A nanobody against a bacterial peptidoglycan-binding protein

The surface this nanobody covered was mostly helix: two helical stretches lying side by side, with the loop at the very start of the chain beside them. It mixed greasy side chains with polar and acidic ones. The target was a peptidoglycan hydrolase-like protein with a peptidoglycan-binding domain, from the Bacillaceae, and the sequence may cover only part of it.

Target: MILRHGDRGKNVEQLQEDLLTLGENLPNYGADGHFGDETEAAVRSFQSRHNLHVDGVVGPETFGQIERLLAADEELYRVQVGAFSTRENAETIEEQLKNDGYDTYIVKG

Starting nanobody: QVQLQESGGGLVQAGGSLRLSCAASGGTYPLRTMGWFRQAPGKEREFVAASVGSGGSAYYADSVRGRFTISRDNAKNTVYLEMNSLKPEDTAVYYCAASRYSLDEPDELENYYFWGQGTQVTVSS

This is the structural model for those sequences.
């Protein structure tokens, strides 16, 4: 299965939800079920972060990495280090933790 | 994490019937595709059947079409394979497989991310 720019539907919505769970950004449209420029950028960012082929197209390799990371996420003991009313404040703390050598991500909710 | 458990395999005479079951547990996300693959000794794993999407669209390999029926009970997270008119050539380990996506190529094993341990089906002549 391949998902790419211009695709629509429940599979695209599921992909967008997965990308948000795994720490990518969809700031304007979220998980709207439309694979537009924002979703392509999030896919390219995901592929780059995980040393995949960076083409903005979600194929078996990219789906496989998503599934592996979701499985690991379910088994993690998480420590939430704060909750903030603006993303900018959360990103400030995230940058500090990343500079100290921690893997971090931001969850809106 | 999603775990798939097959059951219902066994020994059967040619012309006989078996019903396989595969129960999914442990995941937090819906499984939109559930299917069956099989592997005979010395051969590659091959597609048998799949149930795709919430509507449960059925797909079959040509070698089993008309003899095997796939069905799904979404309330139980279980997929079934009713196998009729069994032939010795159907002898294999049968594997349940699943994806969180509604697959457009349900016959490609690389599109499945969850796999059971398999159940043996042996058809004697």
């Amino acid at each position: 299965m391949i998902l790419r720019h211009g695709d629509r539907g429940k599979n695209v919505e599921q992909l967008q939800e997965d990308l948000l769970t795994l720490g990518e950004n969809l700031p304007n449209y979220g998980a709207d079920g439309h694979f537009g420029d924002e979703t392509e950028a999030a896919v390219r960012s995901f592929q780059s972060r995980h040393n995949l082929h960076v083409d903005g197209v979600v194929g078996p390799e990219t789906f496989g990495q998503i599934e592996r990371l979701l499985a690991a996420d379910e088994e993690l003991y998480r420590v939430q280090v704060g909750a903030f009313s603006t993303r900018e404040n959360a990103e400030t703390i995230e940058e500090q933790l990343k500079n100290d050598g921690y893997d971090t991500y931001i969850v809106k909710g | 994490q999603v775990q798939l458990q097959e059951s219902g395999g066994g020994l059967v005479q040619a012309g006989g019937s078996l019903r396989l079951s595969c129960a999914a547990s442990g995941g937090t996300y819906p499984l939109r595709t559930m299917g069956w693959f099989r592997q005979a000794p010395g051969k590659e794993r091959e597609f048998v059947a799949a149930s795709v999407g919430s509507g449960g669209s059925a797909y079959y390999a040509d070698s089993v079409r008309g003899r095997f029926t796939i069905s799904r009970d979404n309330a139980k997270n279980t997929v079934y394979l009713e196998m009729n008119s069994l032939k010795p050539e159907d002898t294999a380990v049968y594997y349940c497989a699943a994806s969180r996506y509604s697959l457009d190529e349900p016959d490609e094993l690389e599109n499945y991310y969850f796999w059971g341990q398999g159940t043996q089906v042996t058809v004697s002549s």

Residues are numbered sequentially along each chain, not by an antibody scheme. All structures and binding changes here came from a computational model, and none was measured.

The nanobody's CDR3 loop made most of the starting contacts, reaching from the target's M1 across N11, Q14 and D18 to F63 and E67, while CDR1 touched Q14 and E74. Each mutant was built on and compared with the baseline, the best design up to that point.

The first replacement was Y113→M, in CDR3, where the tyrosine lay against the target's F63, G64 and E67. The mutant was predicted to bind worse. Methionine still reached G64 and E67 but lost F63, and a flexible chain probably covered this stretch of helix less well than a flat ring.

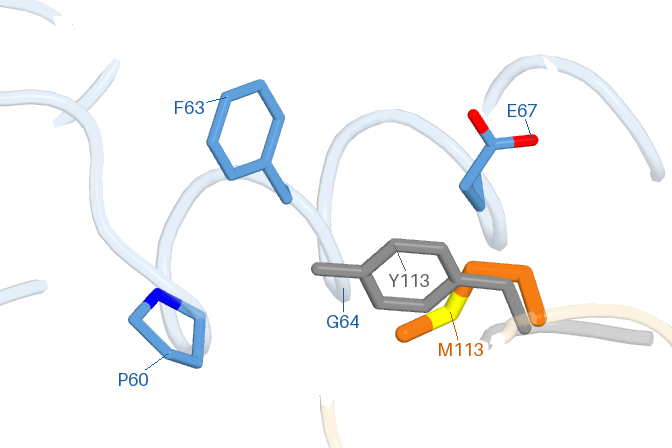
Y113→M beside the target's F63, G64 and E67, with the old side chain in gray, the new one in orange and target residues in blue. The close-ups each come from a single predicted structure, whose polar contacts are dashed; a bond that most other predictions lack is treated as absent in the text.

D104→F changed a CDR3 aspartate that rested on the target's M1. Predicted binding stayed about the same. The phenylalanine touched both M1 and L3, but the nanobody's T28 lost its hydrogen bond to the target's E74, which may have offset any gain.

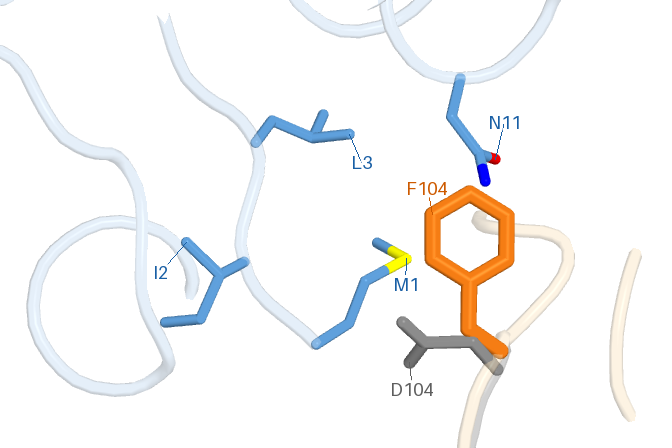
D104→F with the target's M1, I2, L3 and N11.

D104→S put a small polar residue in the same spot against M1. By the model, this mutant was about as likely to bind as the baseline. Serine only grazed M1, while the nanobody's E105 picked up a hydrogen bond to that residue's backbone. The aspartate's charge seemed dispensable.

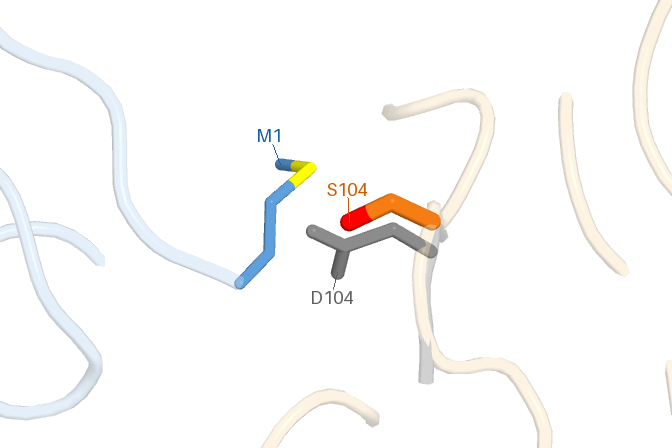
D104→S next to the target's M1.

R100→N/S102→I altered two CDR3 residues. R100 had formed salt bridges with the target's D18 and E67, and the backbone of S102 had hydrogen-bonded to N11. The pair was predicted to bind far worse, and the model could not place the nanobody reliably. Losing a positive charge between two acids was a plausible cause, though the replacements were not tested separately.

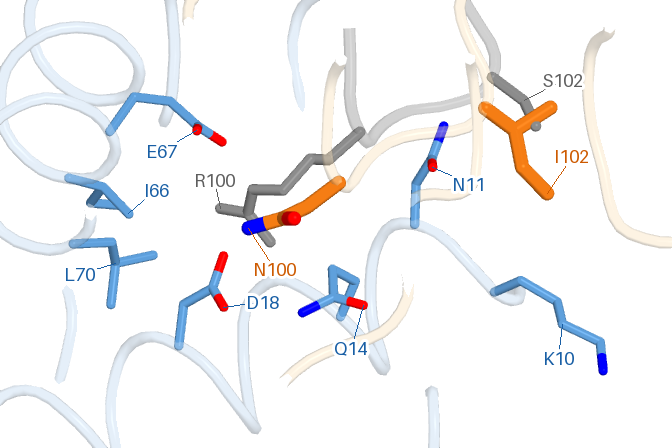
R100→N/S102→I among the target's K10, N11, Q14, D18 and E67.

Y113→R exchanged the ring on the target's F63, G64 and E67 for a long, positively charged chain. The model rated the mutant far less likely to bind and found no trustworthy arrangement for the complex. Even with acidic E67 nearby, charge apparently could not stand in for the ring's packing.

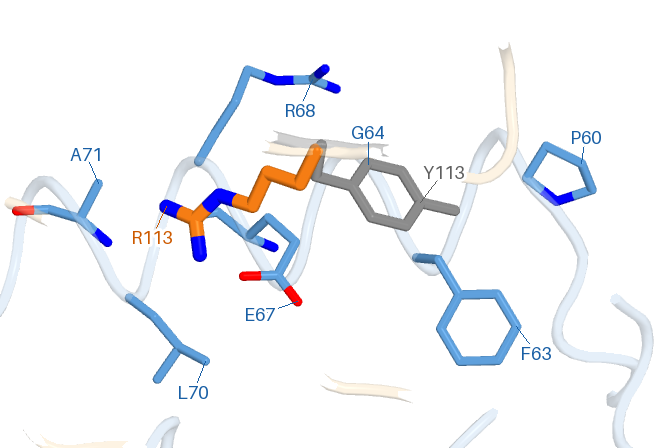
Y113→R laid onto the earlier design's pose, near the target's F63, G64, E67 and R68.

In R32→T/L103→F, the CDR1 arginine had hydrogen-bonded to the target's Q14, and the CDR3 leucine had sat against M1. Together the replacements were predicted to bind worse. Neither new residue kept a stable hold on the target. The nanobody's Y101 also came away from L15, although its Y29 gained contact with L70. Either replacement could have contributed to the decline.

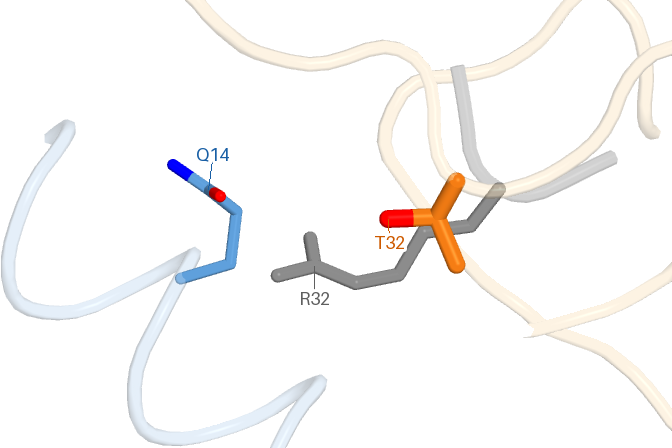
The R32→T replacement beside the target's Q14.

L103→Y changed only that leucine on the target's M1. The prediction was for far worse binding. Tyrosine still touched M1, and the nanobody's T28 lost its hydrogen bond to E74. The ring may have fitted poorly, but these contacts did little to explain so large a drop.

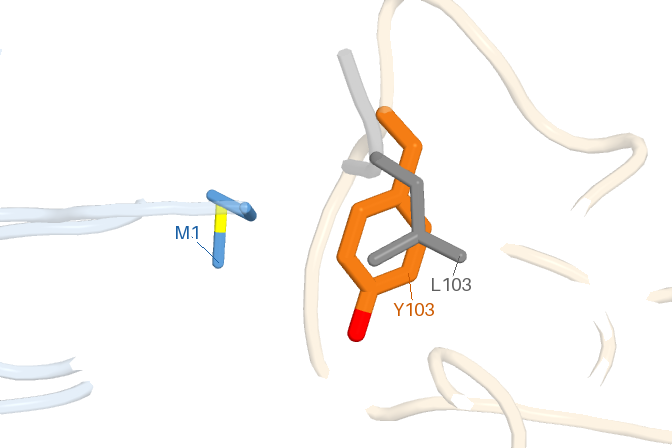
L103→Y against the target's M1.

S102→T added a methyl group to the serine whose backbone bonded to the target's N11. This left predicted binding essentially unchanged. The bond survived, as one made through the main chain easily can, and the nanobody's F114 gained contact with E67 to no clear benefit.

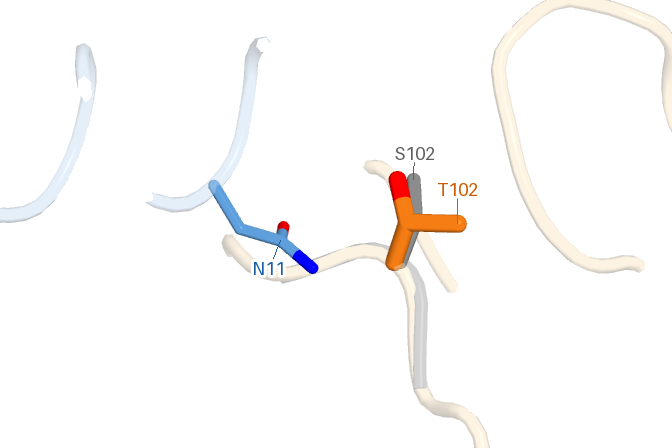
S102→T beside the target's N11.

With Y113→D, a short acid took the place of the tyrosine covering the target's F63, G64 and E67. This mutant was far less likely to bind, by the model, and its position on the target was uncertain. Aspartate offered little surface for packing and may also have been repelled by E67.

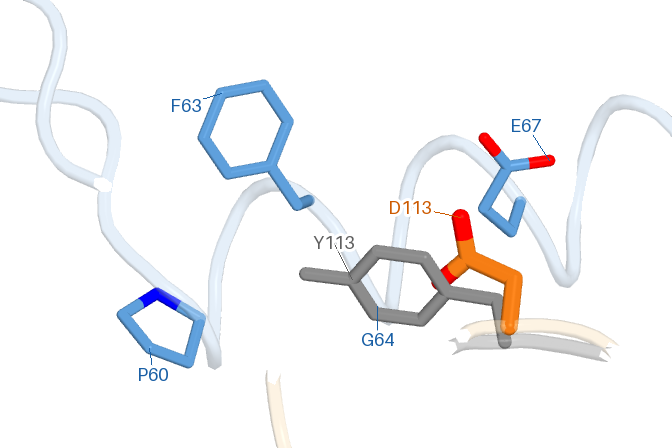
Y113→D laid onto the earlier design's pose, with the target's P60, F63, G64 and E67.

D104→W brought the largest aromatic side chain to the aspartate's place on the target's M1. It was predicted to bind better and became the baseline. Tryptophan lay against M1 and L3, the backbone of the nanobody's T28 gained a hydrogen bond to E74, and its F114 settled on E67. Phenylalanine had also reached L3 without a gain, so the benefit may have come from the broader, partly polar ring or from those distant adjustments.

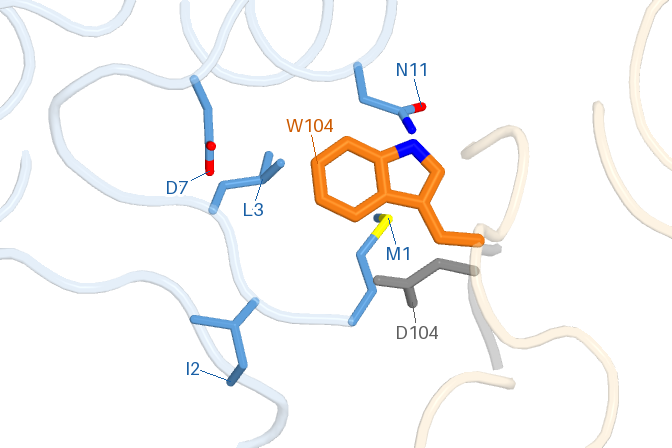
D104→W with the target's M1, I2, L3, D7 and N11.

Y101→V/Y113→G removed two CDR3 rings. Y101 had nestled among the target's M1, N11, Q14, L15 and F63, hydrogen-bonding to D18 and the backbone of L15, while Y113 had covered the helix around G64 and E67. Predicted binding was far worse, with no dependable placement of the nanobody. The small residues presumably left much of the site unfilled, though the loss could not be divided between them.

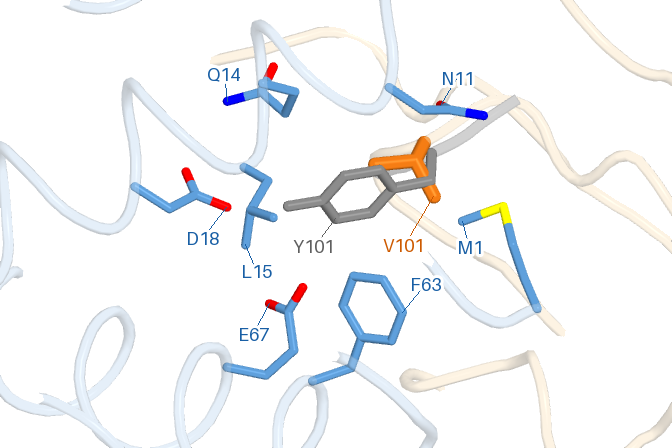
The Y101→V replacement laid onto the earlier design's pose, among the target's M1, N11, Q14, L15, D18 and F63.

Y101→W enlarged the ring in that same pocket, where the tyrosine had bonded to the target's D18 and L15. The model judged the mutant far less likely to bind. Tryptophan packed against the same residues but traded those hydrogen bonds for one to E67. Elsewhere, the nanobody's Q1 left A71, its E110 left P60, and T28 lost its backbone bond to E74. The pocket seemed to need both tyrosine's size and its hydroxyl.

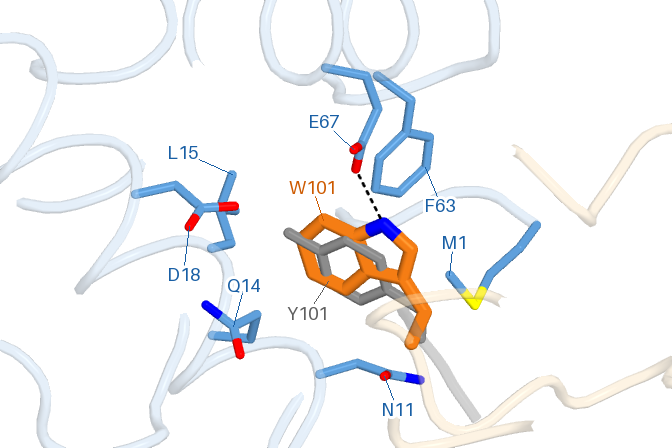
Y101→W among the target's M1, N11, Q14, L15, D18, F63 and E67.

T28→S trimmed a CDR1 threonine that touched the target's E74 and hydrogen-bonded to it through both side chain and backbone. The mutant was predicted to bind about as well as the baseline. Serine hardly reached E74, which suggested that those bonds at the rim were worth little.

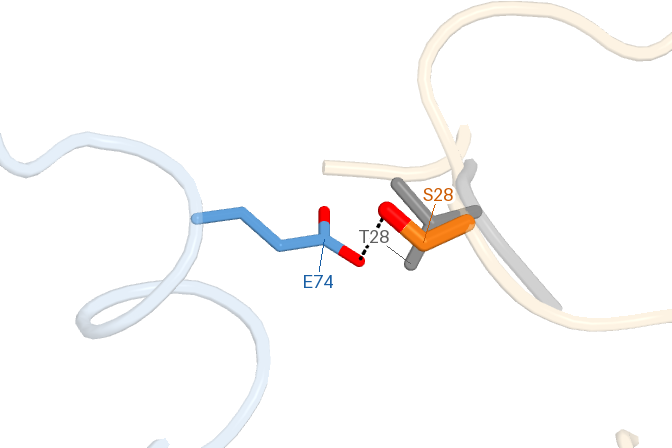
T28→S near the target's E74.

W104→Y swapped the ring lying on the target's M1 and L3. By the model, the likelihood of binding barely moved, and tryptophan was kept. Tyrosine held both contacts and added a hydrogen bond to N11, while the nanobody's Y113 reached R68. Either ring with a polar group seemed to suit this spot.

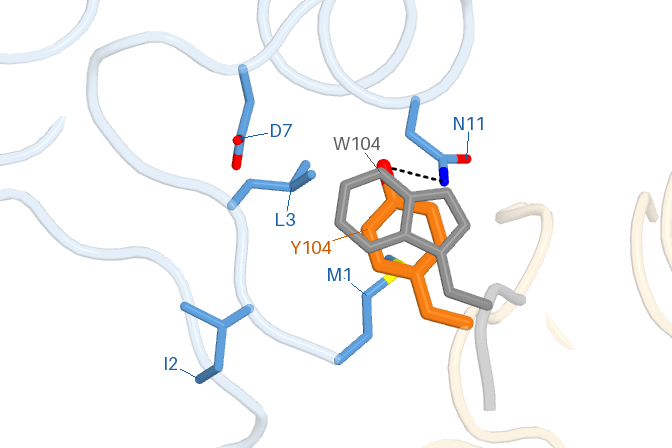
W104→Y with the target's M1, I2, L3, D7 and N11.

T28→K/E105→D combined a replacement of the threonine on the target's E74 with one of a CDR3 glutamate that only brushed M1. This mutant was predicted to bind better, and both replacements joined the baseline. Lysine leaned on E74 without the threonine's hydrogen bonds, while the shorter aspartate packed against M1 and bonded to its backbone. The nanobody's Y113 gained R68, and its Q1 left A71. A positive charge near an acidic helix and a closer fit at M1 were both plausible reasons, but neither was isolated.

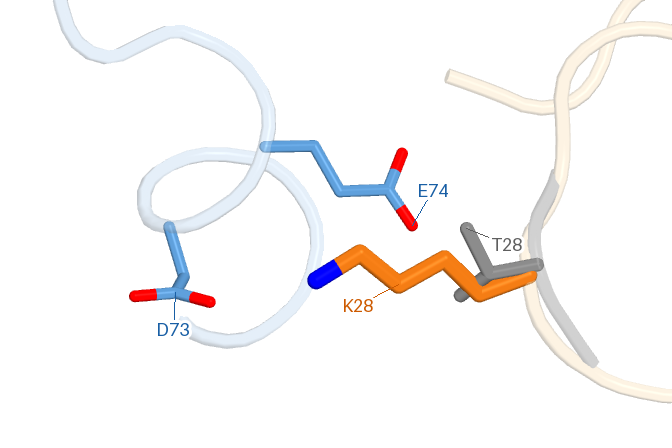
The T28→K replacement beside the target's D73 and E74.

Y113→R was then tried on this baseline, where the tyrosine touched the target's G64, E67 and R68. Binding was predicted to be far worse. Arginine stayed on G64 and E67 but lost R68, and the nanobody's F114 slipped off E67. Repulsion from R68 may have added to the cost of losing the ring.

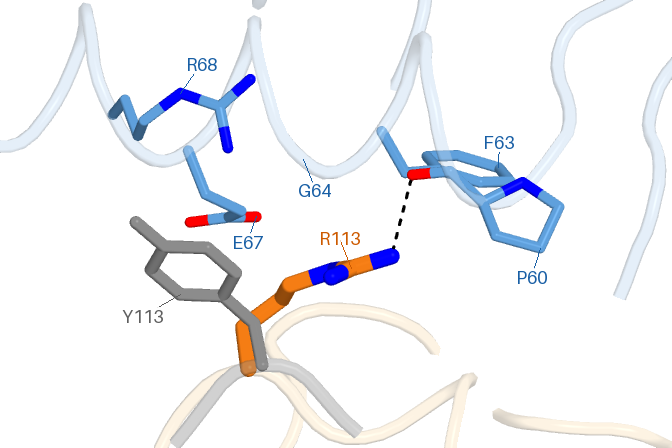
Y113→R with the target's F63, G64, E67 and R68.

S102→W placed a large ring on the serine that met the target's N11 through its backbone. The mutant was more likely to bind, by the model, and took over as the baseline. Tryptophan kept the backbone bond and spread across K10 and N11, probably covering surface that serine and threonine were too small to reach. In CDR1, the backbone of K28 gained a hydrogen bond to E74, and R32 regained its bond to Q14.

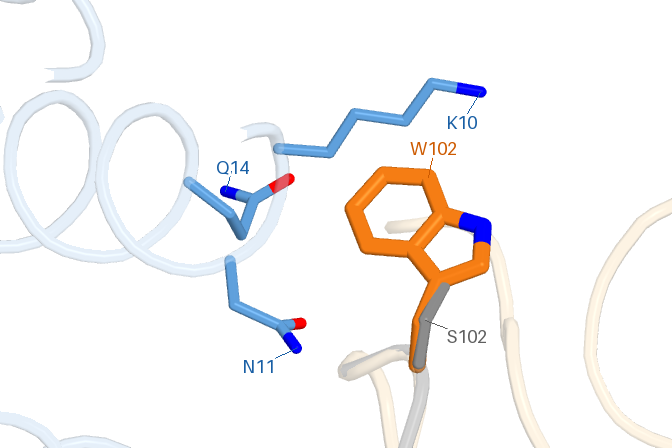
S102→W beside the target's K10, N11 and Q14.

L103→T made the leucine on the target's M1 smaller and more polar. Far worse binding was predicted. Threonine scarcely touched M1, the nanobody's D105 lost its hold there too, and its Y113 shifted from R68 to F63. Since tyrosine had also fared poorly here, leucine's particular shape and greasiness probably helped seat the loop.

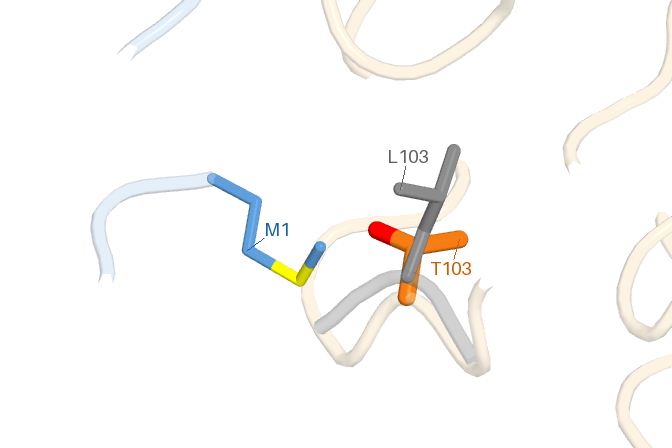
L103→T next to the target's M1.

R32→S shortened the CDR1 arginine that hydrogen-bonded to the target's Q14. The model rated this mutant less likely to bind. Serine made no lasting contact, the nanobody's K28 lost its backbone bond to E74, and its Y29 came off L70. Like threonine before it, serine was probably too short to reach Q14 and steady CDR1.

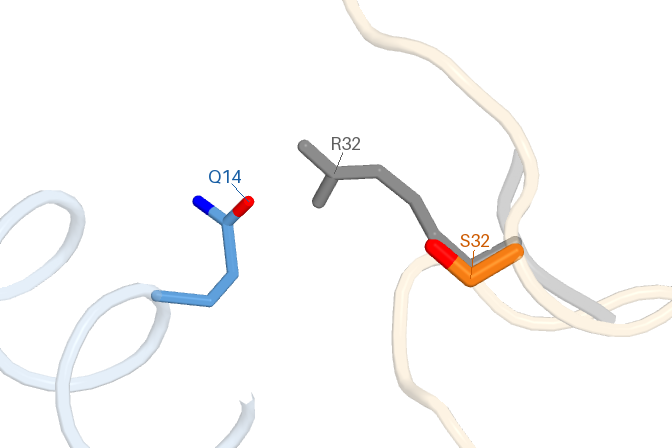
R32→S near the target's Q14.

The best design overall carried T28→K/S102→W/D104→W/E105→D. It was predicted to bind far better than the starting nanobody, and the model was confident in its interface.

Final nanobody: QVQLQESGGGLVQAGGSLRLSCAASGGKYPLRTMGWFRQAPGKEREFVAASVGSGGSAYYADSVRGRFTISRDNAKNTVYLEMNSLKPEDTAVYYCAASRYWLWDPDELENYYFWGQGTQVTVSS

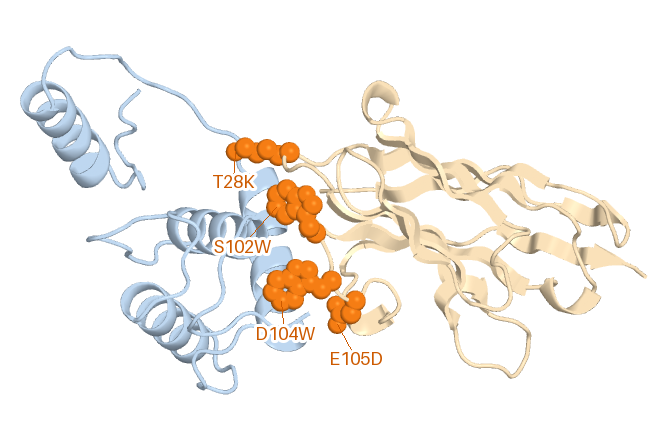
The final complex, with the target in pale blue, the nanobody in pale orange and the side chains that differ from the start as orange spheres.

At the core of this site, the predictions favored a tyrosine at nanobody position 101, filling the pocket by the target's L15 and F63 and bonding to D18, and another at 113, lying over G64, E67 and R68. They favored leucine at 103 against M1 and a long arginine at 32 to reach Q14. Arginine at 100, between the target's D18 and E67, also looked worth keeping, although it was never replaced alone.

The predicted gains lay around that core: tryptophan at 102 over the target's K10 and N11, tryptophan or tyrosine at 104 over M1 and L3, and lysine at 28 together with aspartate at 105. The predictions argued against methionine or a charged residue at 113, tryptophan at 101, tyrosine or threonine at 103, and a short side chain at 32.